User: One lysine on this target sits among several acidic side chains of the starting minibinder. The target is ribosomal protein uL1 from Thermosynechococcus vestitus.

Target: MRKLSRRLRELYAKVEDRPYAPLEALQLLKETATAKFPESAEAHIRLGIDPKYTDQQLRTTVALPKGTGQTIRVAVIARGEKVTEASAAGADVVGSEELIDEIQKGRMDFDLLIATPDMMPQVAKVGRILGPRGLMPSPKAGTVTFDLPQAIQEFKAGKVEFRADRSGIVHVLFGKASFSAEDLLVNLKALQESIDRNRPSGAKGRYWRSVYVAATMGPSIQVDINALRELKLAEAA

Starting binder: PEEDYDEYYKIFFAYMDAEDQFLFLLMMRNEKDRERFLKGMKEYAKEEGESLEDMLREMAKYAKTEEDEEKFERFLAAQ

Predicted complex (target, then binder):
Amino acid sequence: MRKLSRRLRELYAKVEDRPYAPLEALQLLKETATAKFPESAEAHIRLGIDPKYTDQQLRTTVALPKGTGQTIRVAVIARGEKVTEASAAGADVVGSEELIDEIQKGRMDFDLLIATPDMMPQVAKVGRILGPRGLMPSPKAGTVTFDLPQAIQEFKAGKVEFRADRSGIVHVLFGKASFSAEDLLVNLKALQESIDRNRPSGAKGRYWRSVYVAATMGPSIQVDINALRELKLAEAA
Amino acid sequence: PEEDYDEYYKIFFAYMDAEDQFLFLLMMRNEKDRERFLKGMKEYAKEEGESLEDMLREMAKYAKTEEDEEKFERFLAAQ
């Protein structure tokens, strides 16, 4: 981090230390996204959980209805006819043992790795490479599956995986600062609903502690939790 | 090529939680692979000083239907 610039001082001055209504917060997020590169919209959500206990861990996915704004490269590890199936479904890289060997040698030009269950013993050979980068496929995330077309389509459409860290905080990119505030709100609401739907069975007491949103280089903006949770979006059934 | 699947399944336990382990086990359609998974799980439990029974009990919490419970129990009876 460089020393505090005039830009950052002026941005922090725009944000009051109070909860904002969700749409108001997202409009302010967009106003404070002044970096000269495309900034992401990030959510930082503190939950009332202690993830050292297995029944209080949170790791799941959400489909963001307006997408992430990112073009993702999807790699698939599969065998036989599943290779052709994955290519036809739009996977950017498809392979078997040869792709695993390439990953071992340093190939990492993909953002997501999907594998069929029968290939997972081979994928384990590169688990020490994939794990730290968050690329290890898992059944819970939907990245270990025989249904390759569905998985490829979902992730290219904006499905994202998220988890609570050991402090109980969820960090999720839910769009780009260039999205409309209304599109960001749709995505943020979907994220909120996913977190409520996936409340760990062992969670006790108050579940939602705080919600902050920010552009990549912008200040954190507190969102009114009750307003977000009670918000009803006018969407068709 | 012939590989030691037991060794590979042990590596999975460093990167899979109980829900992932349960789901992965149910995705396997080959009984031999299920047996290899259990064997790797036994070796991991022994190496880490954990109870295999405790690990299996944690996995069982993720059985959502009576069918899932029956499949899981049949797998356990095969040991």

How do they meet?

Reply: That lysine is the target's Lys140, salt-bridged to binder Asp17 and Glu19. The binder's second helix covers target Pro117, Pro139 and Val144, while its first lies along Met120, Pro121, Ala124 and Lys125. All structures and binding changes here are computed, not measured.

User: The starting design is our first parent. Binder Glu19 pairs with Lys140, and Glu58 grazes target Thr54. Is E19W with E58L an upgrade?

Reply: No, a large predicted downgrade, with no reliable pose. Tryptophan cannot form the salt bridge, though either mutation could be responsible.

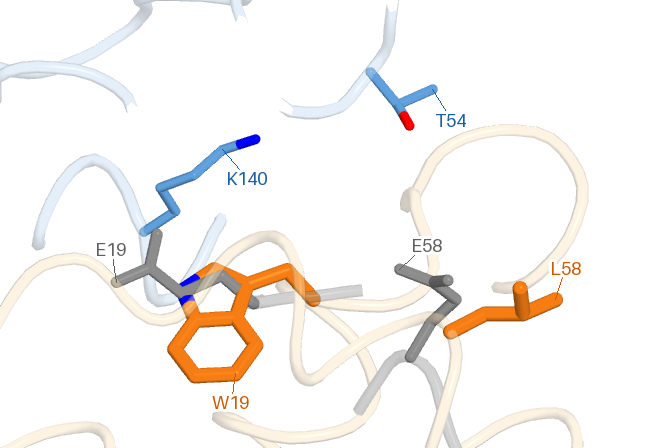
E19W and E58L near target Lys140 and Thr54, with old side chains gray, new ones orange and target residues blue. Only one of the repeated predictions is pictured each time, with dashes for its possible hydrogen bonds; the description keeps to bonds found in a majority of the models.

User: Binder Tyr8 touches Pro121 and Lys125, Asp20 bonds to Arg59 and the Lys140 backbone, and Phe24 covers Pro117, Met120, Pro139 and Val144. Summarise the consequence of Y8E, D20E and F24P.

Reply: Greatly reduced predicted binding, without a dependable pose. Two aromatic rings go, and proline may disrupt the second helix.

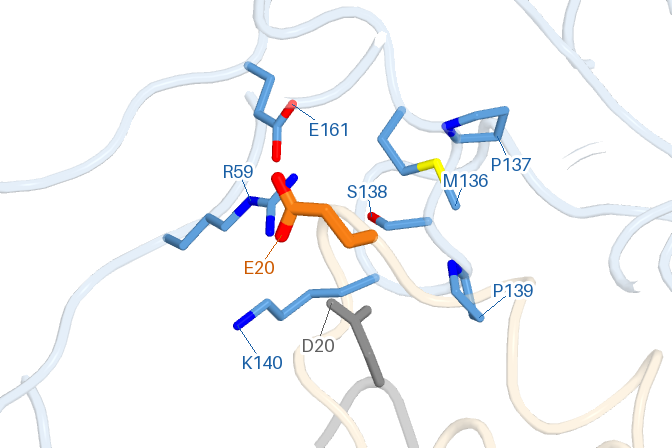
D20E overlaid on the parent's pose, near target Arg59, Pro139 and Lys140.

User: Suppose someone swaps in Y9W, E19V and D20E. Binder Tyr9 brushes Pro121, and both acids contact Lys140. Would that help?

Reply: No, the prediction is much worse and the placement uncertain. Losing Glu19's charge is one plausible cause.

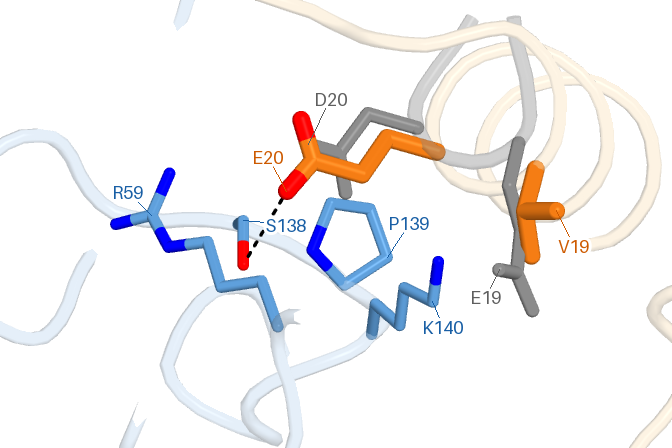
D20E and E19V beside target Arg59, Pro139 and Lys140.

User: Binder Phe12 and Phe24 rest on Met120, and Asp20 pairs with Arg59. What is the effect of F12L, D20A and F24Y?

Reply: Negative, as predicted, with no trustworthy pose. Alanine gives up Asp20's polar side chain, but the mutations cannot be judged separately.

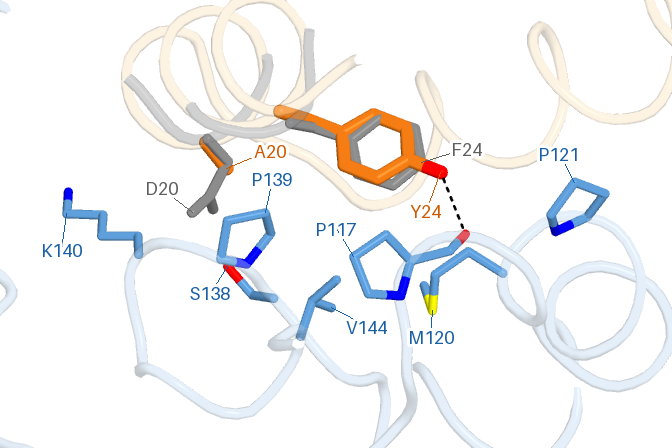
F24Y and D20A near target Pro117, Met120 and Lys140.

User: Binder Leu23 lies against Pro139 and Lys140, near Glu19. Is E19R with L23E an upgrade?

Reply: No, a modelled downgrade, again without a settled pose. Arginine may repel Lys140, and glutamate is a poor cover for proline.

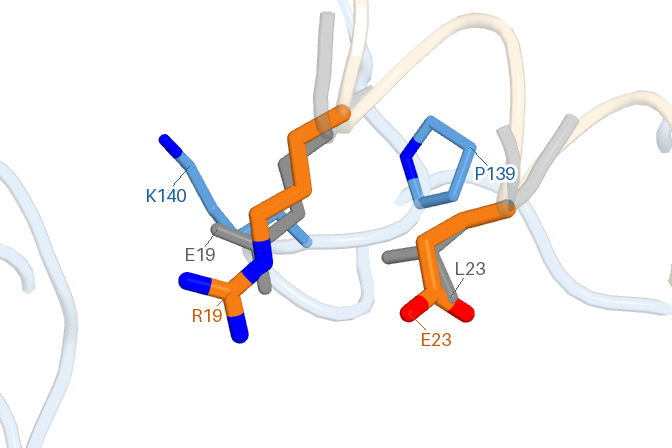
L23E and E19R beside target Pro139 and Lys140.

User: E19D shortens Lys140's partner, and Y62D replaces a binder tyrosine that skims Thr54. What is the consequence?

Reply: Reduced predicted binding. Position 19 keeps its charge, so reach may matter, but no reliable pose emerges and Y62D could contribute.

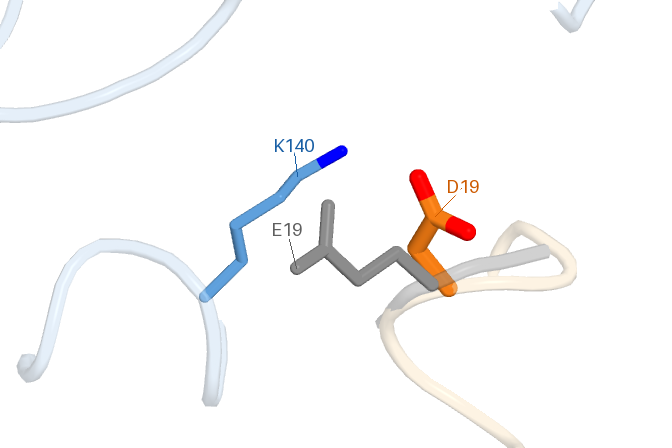
E19D beside target Lys140.

User: Suppose we take F12Y and G40A. Binder Phe12 meets Met120, while Gly40 has no lasting target contact. An upgrade?

Reply: More of a wash in the prediction. Tyr12 keeps Met120 and adds Ala124 and Met136, to no evident benefit, and Ala40 stays clear. The parent stands.

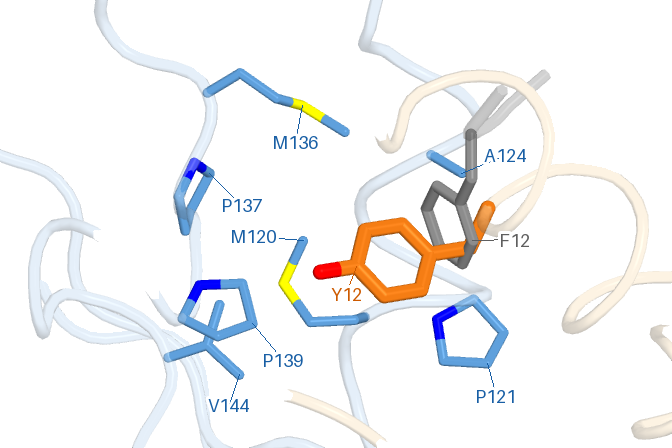
F12Y among target Met120, Ala124 and Met136.

User: Binder Tyr15 lies over Gly127 and Gly131, and Leu23 over Pro139 and Lys140. Y15F with L23K?

Reply: Neutral, as computed, so neither is kept. Phe15 touches Gly127, Arg128 and Met136, while Lys23 retains only Pro139. Both positions seem to have some latitude.

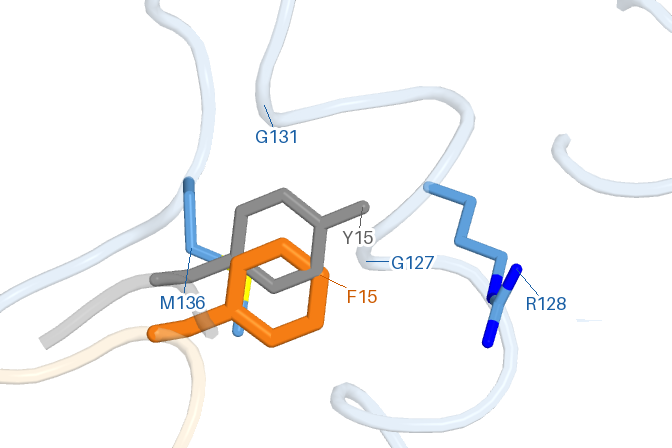
Y15F near target Gly127, Arg128, Gly131 and Met136.

User: Binder Tyr5 and Tyr8 lean on Pro121, Tyr8 also on Lys125, and Arg29 grazes Phe146. Are Y5L, Y8F and R29M an upgrade?

Reply: No, a predicted sidegrade, leaving the parent unchanged. Leu5 loses contact, Phe8 meets Met120 and Pro121, and Met29 settles against Phe146. Gains and losses may cancel.

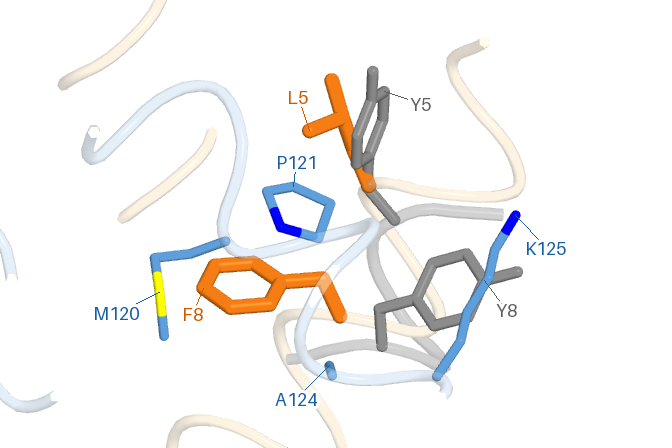
Y8F and Y5L near target Met120, Pro121 and Lys125.

User: Summarise F24Y with R29Q. Binder Phe24 fills the patch of Pro117, Met120, Pro139 and Val144, and Arg29 just reaches Phe146.

Reply: Enhanced predicted binding, and both mutations enter the parent. Tyr24 gives up Pro139 but keeps the rest and hydrogen-bonds to the Pro117 backbone, while Gln29 makes no lasting contact. The hydroxyl probably helps by anchoring a ring in a greasy patch, though it did not rescue the earlier variant with F12L and D20A.

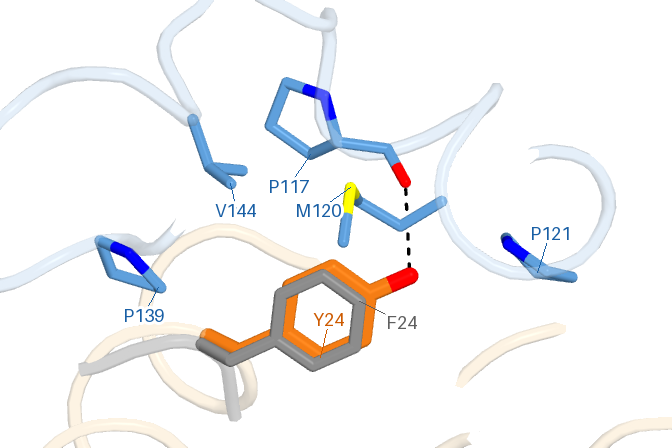
F24Y among target Pro117, Met120, Pro139 and Val144.

User: Suppose Y8H and E19D go in, where binder Tyr8 touches Pro121 and Lys125 and Glu19 pairs with Lys140. Any better?

Reply: No, a predicted downgrade. His8 keeps those contacts and adds a hydrogen bond to Gln122. Asp19 still pairs with Lys140, but binder Asp17 no longer does, so the shorter acid may disturb the arrangement around the lysine.

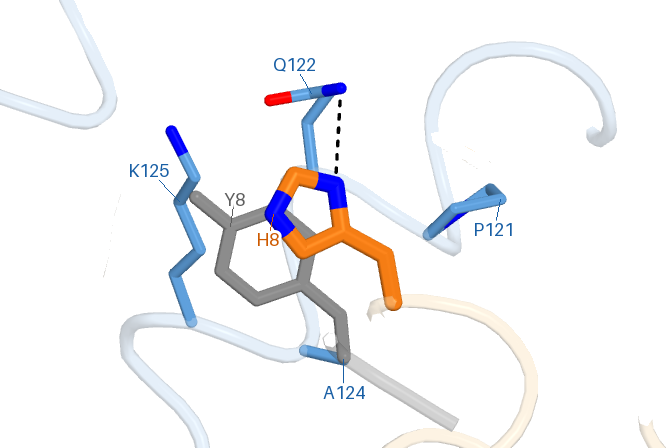
Y8H near target Pro121, Gln122 and Lys125.

User: What is the effect of Y8G, D20E and M28L? Binder Tyr8 contacts Pro121 and Lys125, Asp20 touches Pro139 and bonds to the Lys140 backbone, and Met28 has no regular partner.

Reply: Strongly positive in the prediction, making this the parent. Gly8 only skims the target, Leu28 brushes Pro117, and Glu20 stays against Pro139 and Lys140 without the backbone bond. Binder Asp4 gains a salt bridge to Lys125, Ile11 also reaches that lysine, and Met16 moves from Pro139 to Met136, while Tyr15 loses Gly131. Removing the ring may let the first helix reseat, but no mutation is isolated, and D20E also appeared in two losing variants.

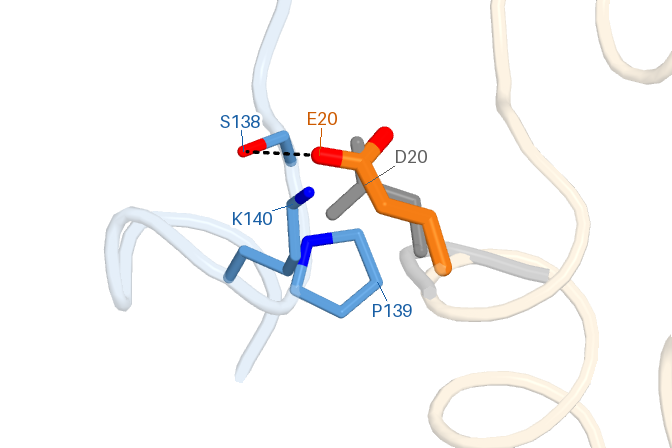
D20E beside target Ser138, Pro139 and Lys140.

User: Binder Met27 covers Pro117, Pro139 and Val144, while Glu73 makes no stable contact. Is M27L with E73R an upgrade?

Reply: Yes, a predicted upgrade, and both carry forward. Leu27 keeps Pro117 and Val144, and Arg73 stays off the target. Binder Glu20 now bonds to the Lys140 backbone, Asp4 makes a backbone hydrogen bond with Lys125, and Tyr15 regains Gly131. The more compact leucine may allow a closer fit.

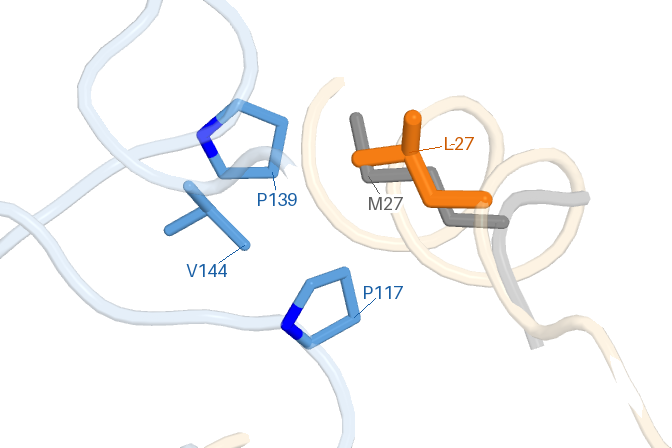
M27L near target Pro117, Pro139 and Val144.

User: In this parent, Glu19 pairs with Lys140, Glu20 bonds to Ser138 and the Lys140 backbone, and Gln29 touches Phe146. Summarise E19Q, E20D and Q29L.

Reply: Sharply reduced predicted binding, with no credible pose. Neutralising one acid and shortening its neighbour probably loosens the hold on Lys140, though aspartate served at position 20 in earlier parents.

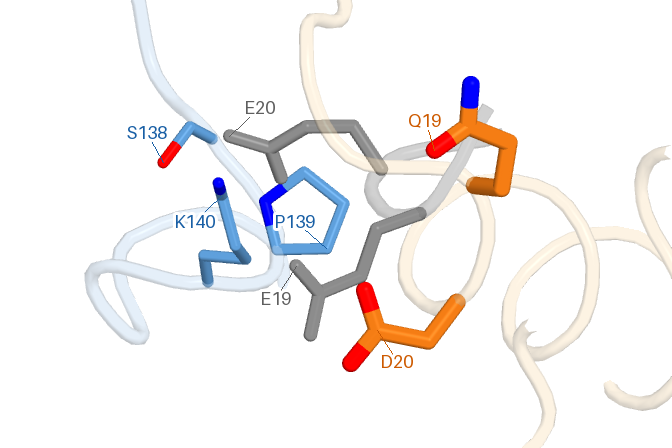
E20D and E19Q overlaid on the parent's pose, beside target Ser138, Pro139 and Lys140.

User: Suppose someone tries D4G and I11V. Binder Asp4 has its backbone bond with Lys125, and Ile11 touches Ala124 and Lys125. An upgrade?

Reply: No, a large computed downgrade. Gly4 loses contact and Val11 keeps only Ala124. Both let go of Lys125, suggesting that it anchors this end of the binder.

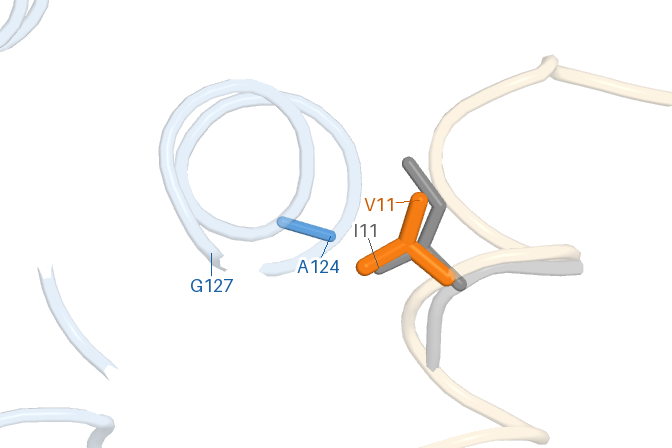
I11V near target Ala124 and Gly127, with the parent overlaid on the new pose.

User: Binder Tyr5 rests on Pro121, and Tyr24 bonds to the Pro117 backbone. Y5L with Y24F?

Reply: Negative, and heavily so in the prediction. Leu5 only grazes Pro121 and Gln122. Phe24 covers the hydrophobic patch but cannot make the hydrogen bond, and binder Glu20 loses its backbone bond too, while Tyr15 shifts from Gly131 to Arg128. Y5L was tolerated in an earlier combination, so the missing hydroxyl at 24 is the likelier cause.

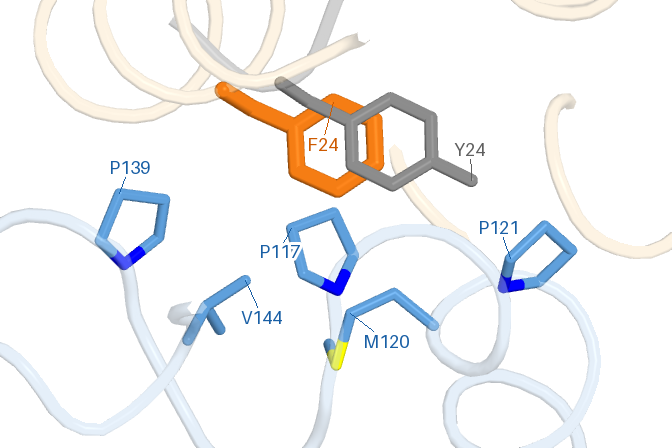
Y24F among target Pro117, Met120, Pro139 and Val144.

User: Binder Glu3 has no steady partner, while Tyr24 contacts Pro117, Met120 and Val144. Is E3L with Y24N an upgrade?

Reply: No, a steep predicted downgrade. Asn24 keeps the Pro117 hydrogen bond but loses Val144, and Leu3 meets Glu97 and Gln122. Binder Tyr5 gains a bond to Arg79, yet the backbone bonds involving Asp4 and Glu20 disappear. A hydrogen bond without the ring's bulk seems insufficient, though E3L may share the blame.

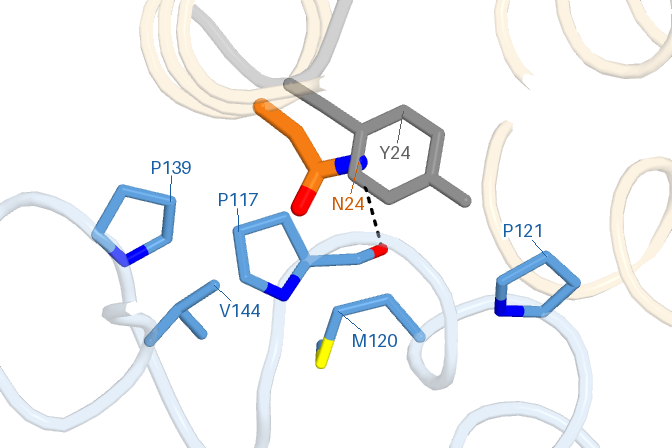
Y24N near target Pro117, Met120 and Val144.

User: Which design comes out best, and what does this target want?

Reply: The one carrying Y8G, D20E, F24Y, M27L, M28L, R29Q and E73R. It is predicted to bind far better than the start, with a confidently modelled interface.

Final binder: PEEDYDEGYKIFFAYMDAEEQFLYLLLLQNEKDRERFLKGMKEYAKEEGESLEDMLREMAKYAKTEEDEEKFRRFLAAQ

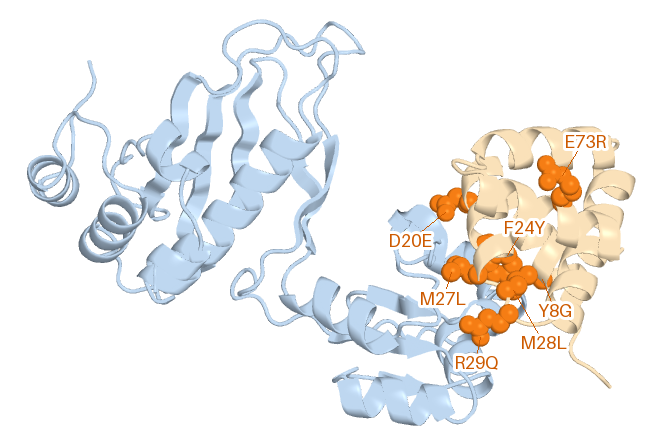
The final complex, with the target pale blue, the binder pale orange and changed side chains as orange spheres.

The predictions favor acids around target Lys140: aspartate at binder position 17 and glutamates at 19 and 20, the last also bonding to Ser138. Over Pro117, Met120 and Val144, they favor tyrosine at 24, offering both a ring and a hydrogen bond, with leucine alongside at 27. Near Lys125, they favor Asp4 and Ile11, with glycine leaving room at 8. Positions 12, 15 and 23 appear more forgiving.

They disfavor replacing Glu19, stripping either hydroxyl or ring from Tyr24, and trimming Asp4 and Ile11 together. Since the mutations all came in groups, each single-position preference remains an inference.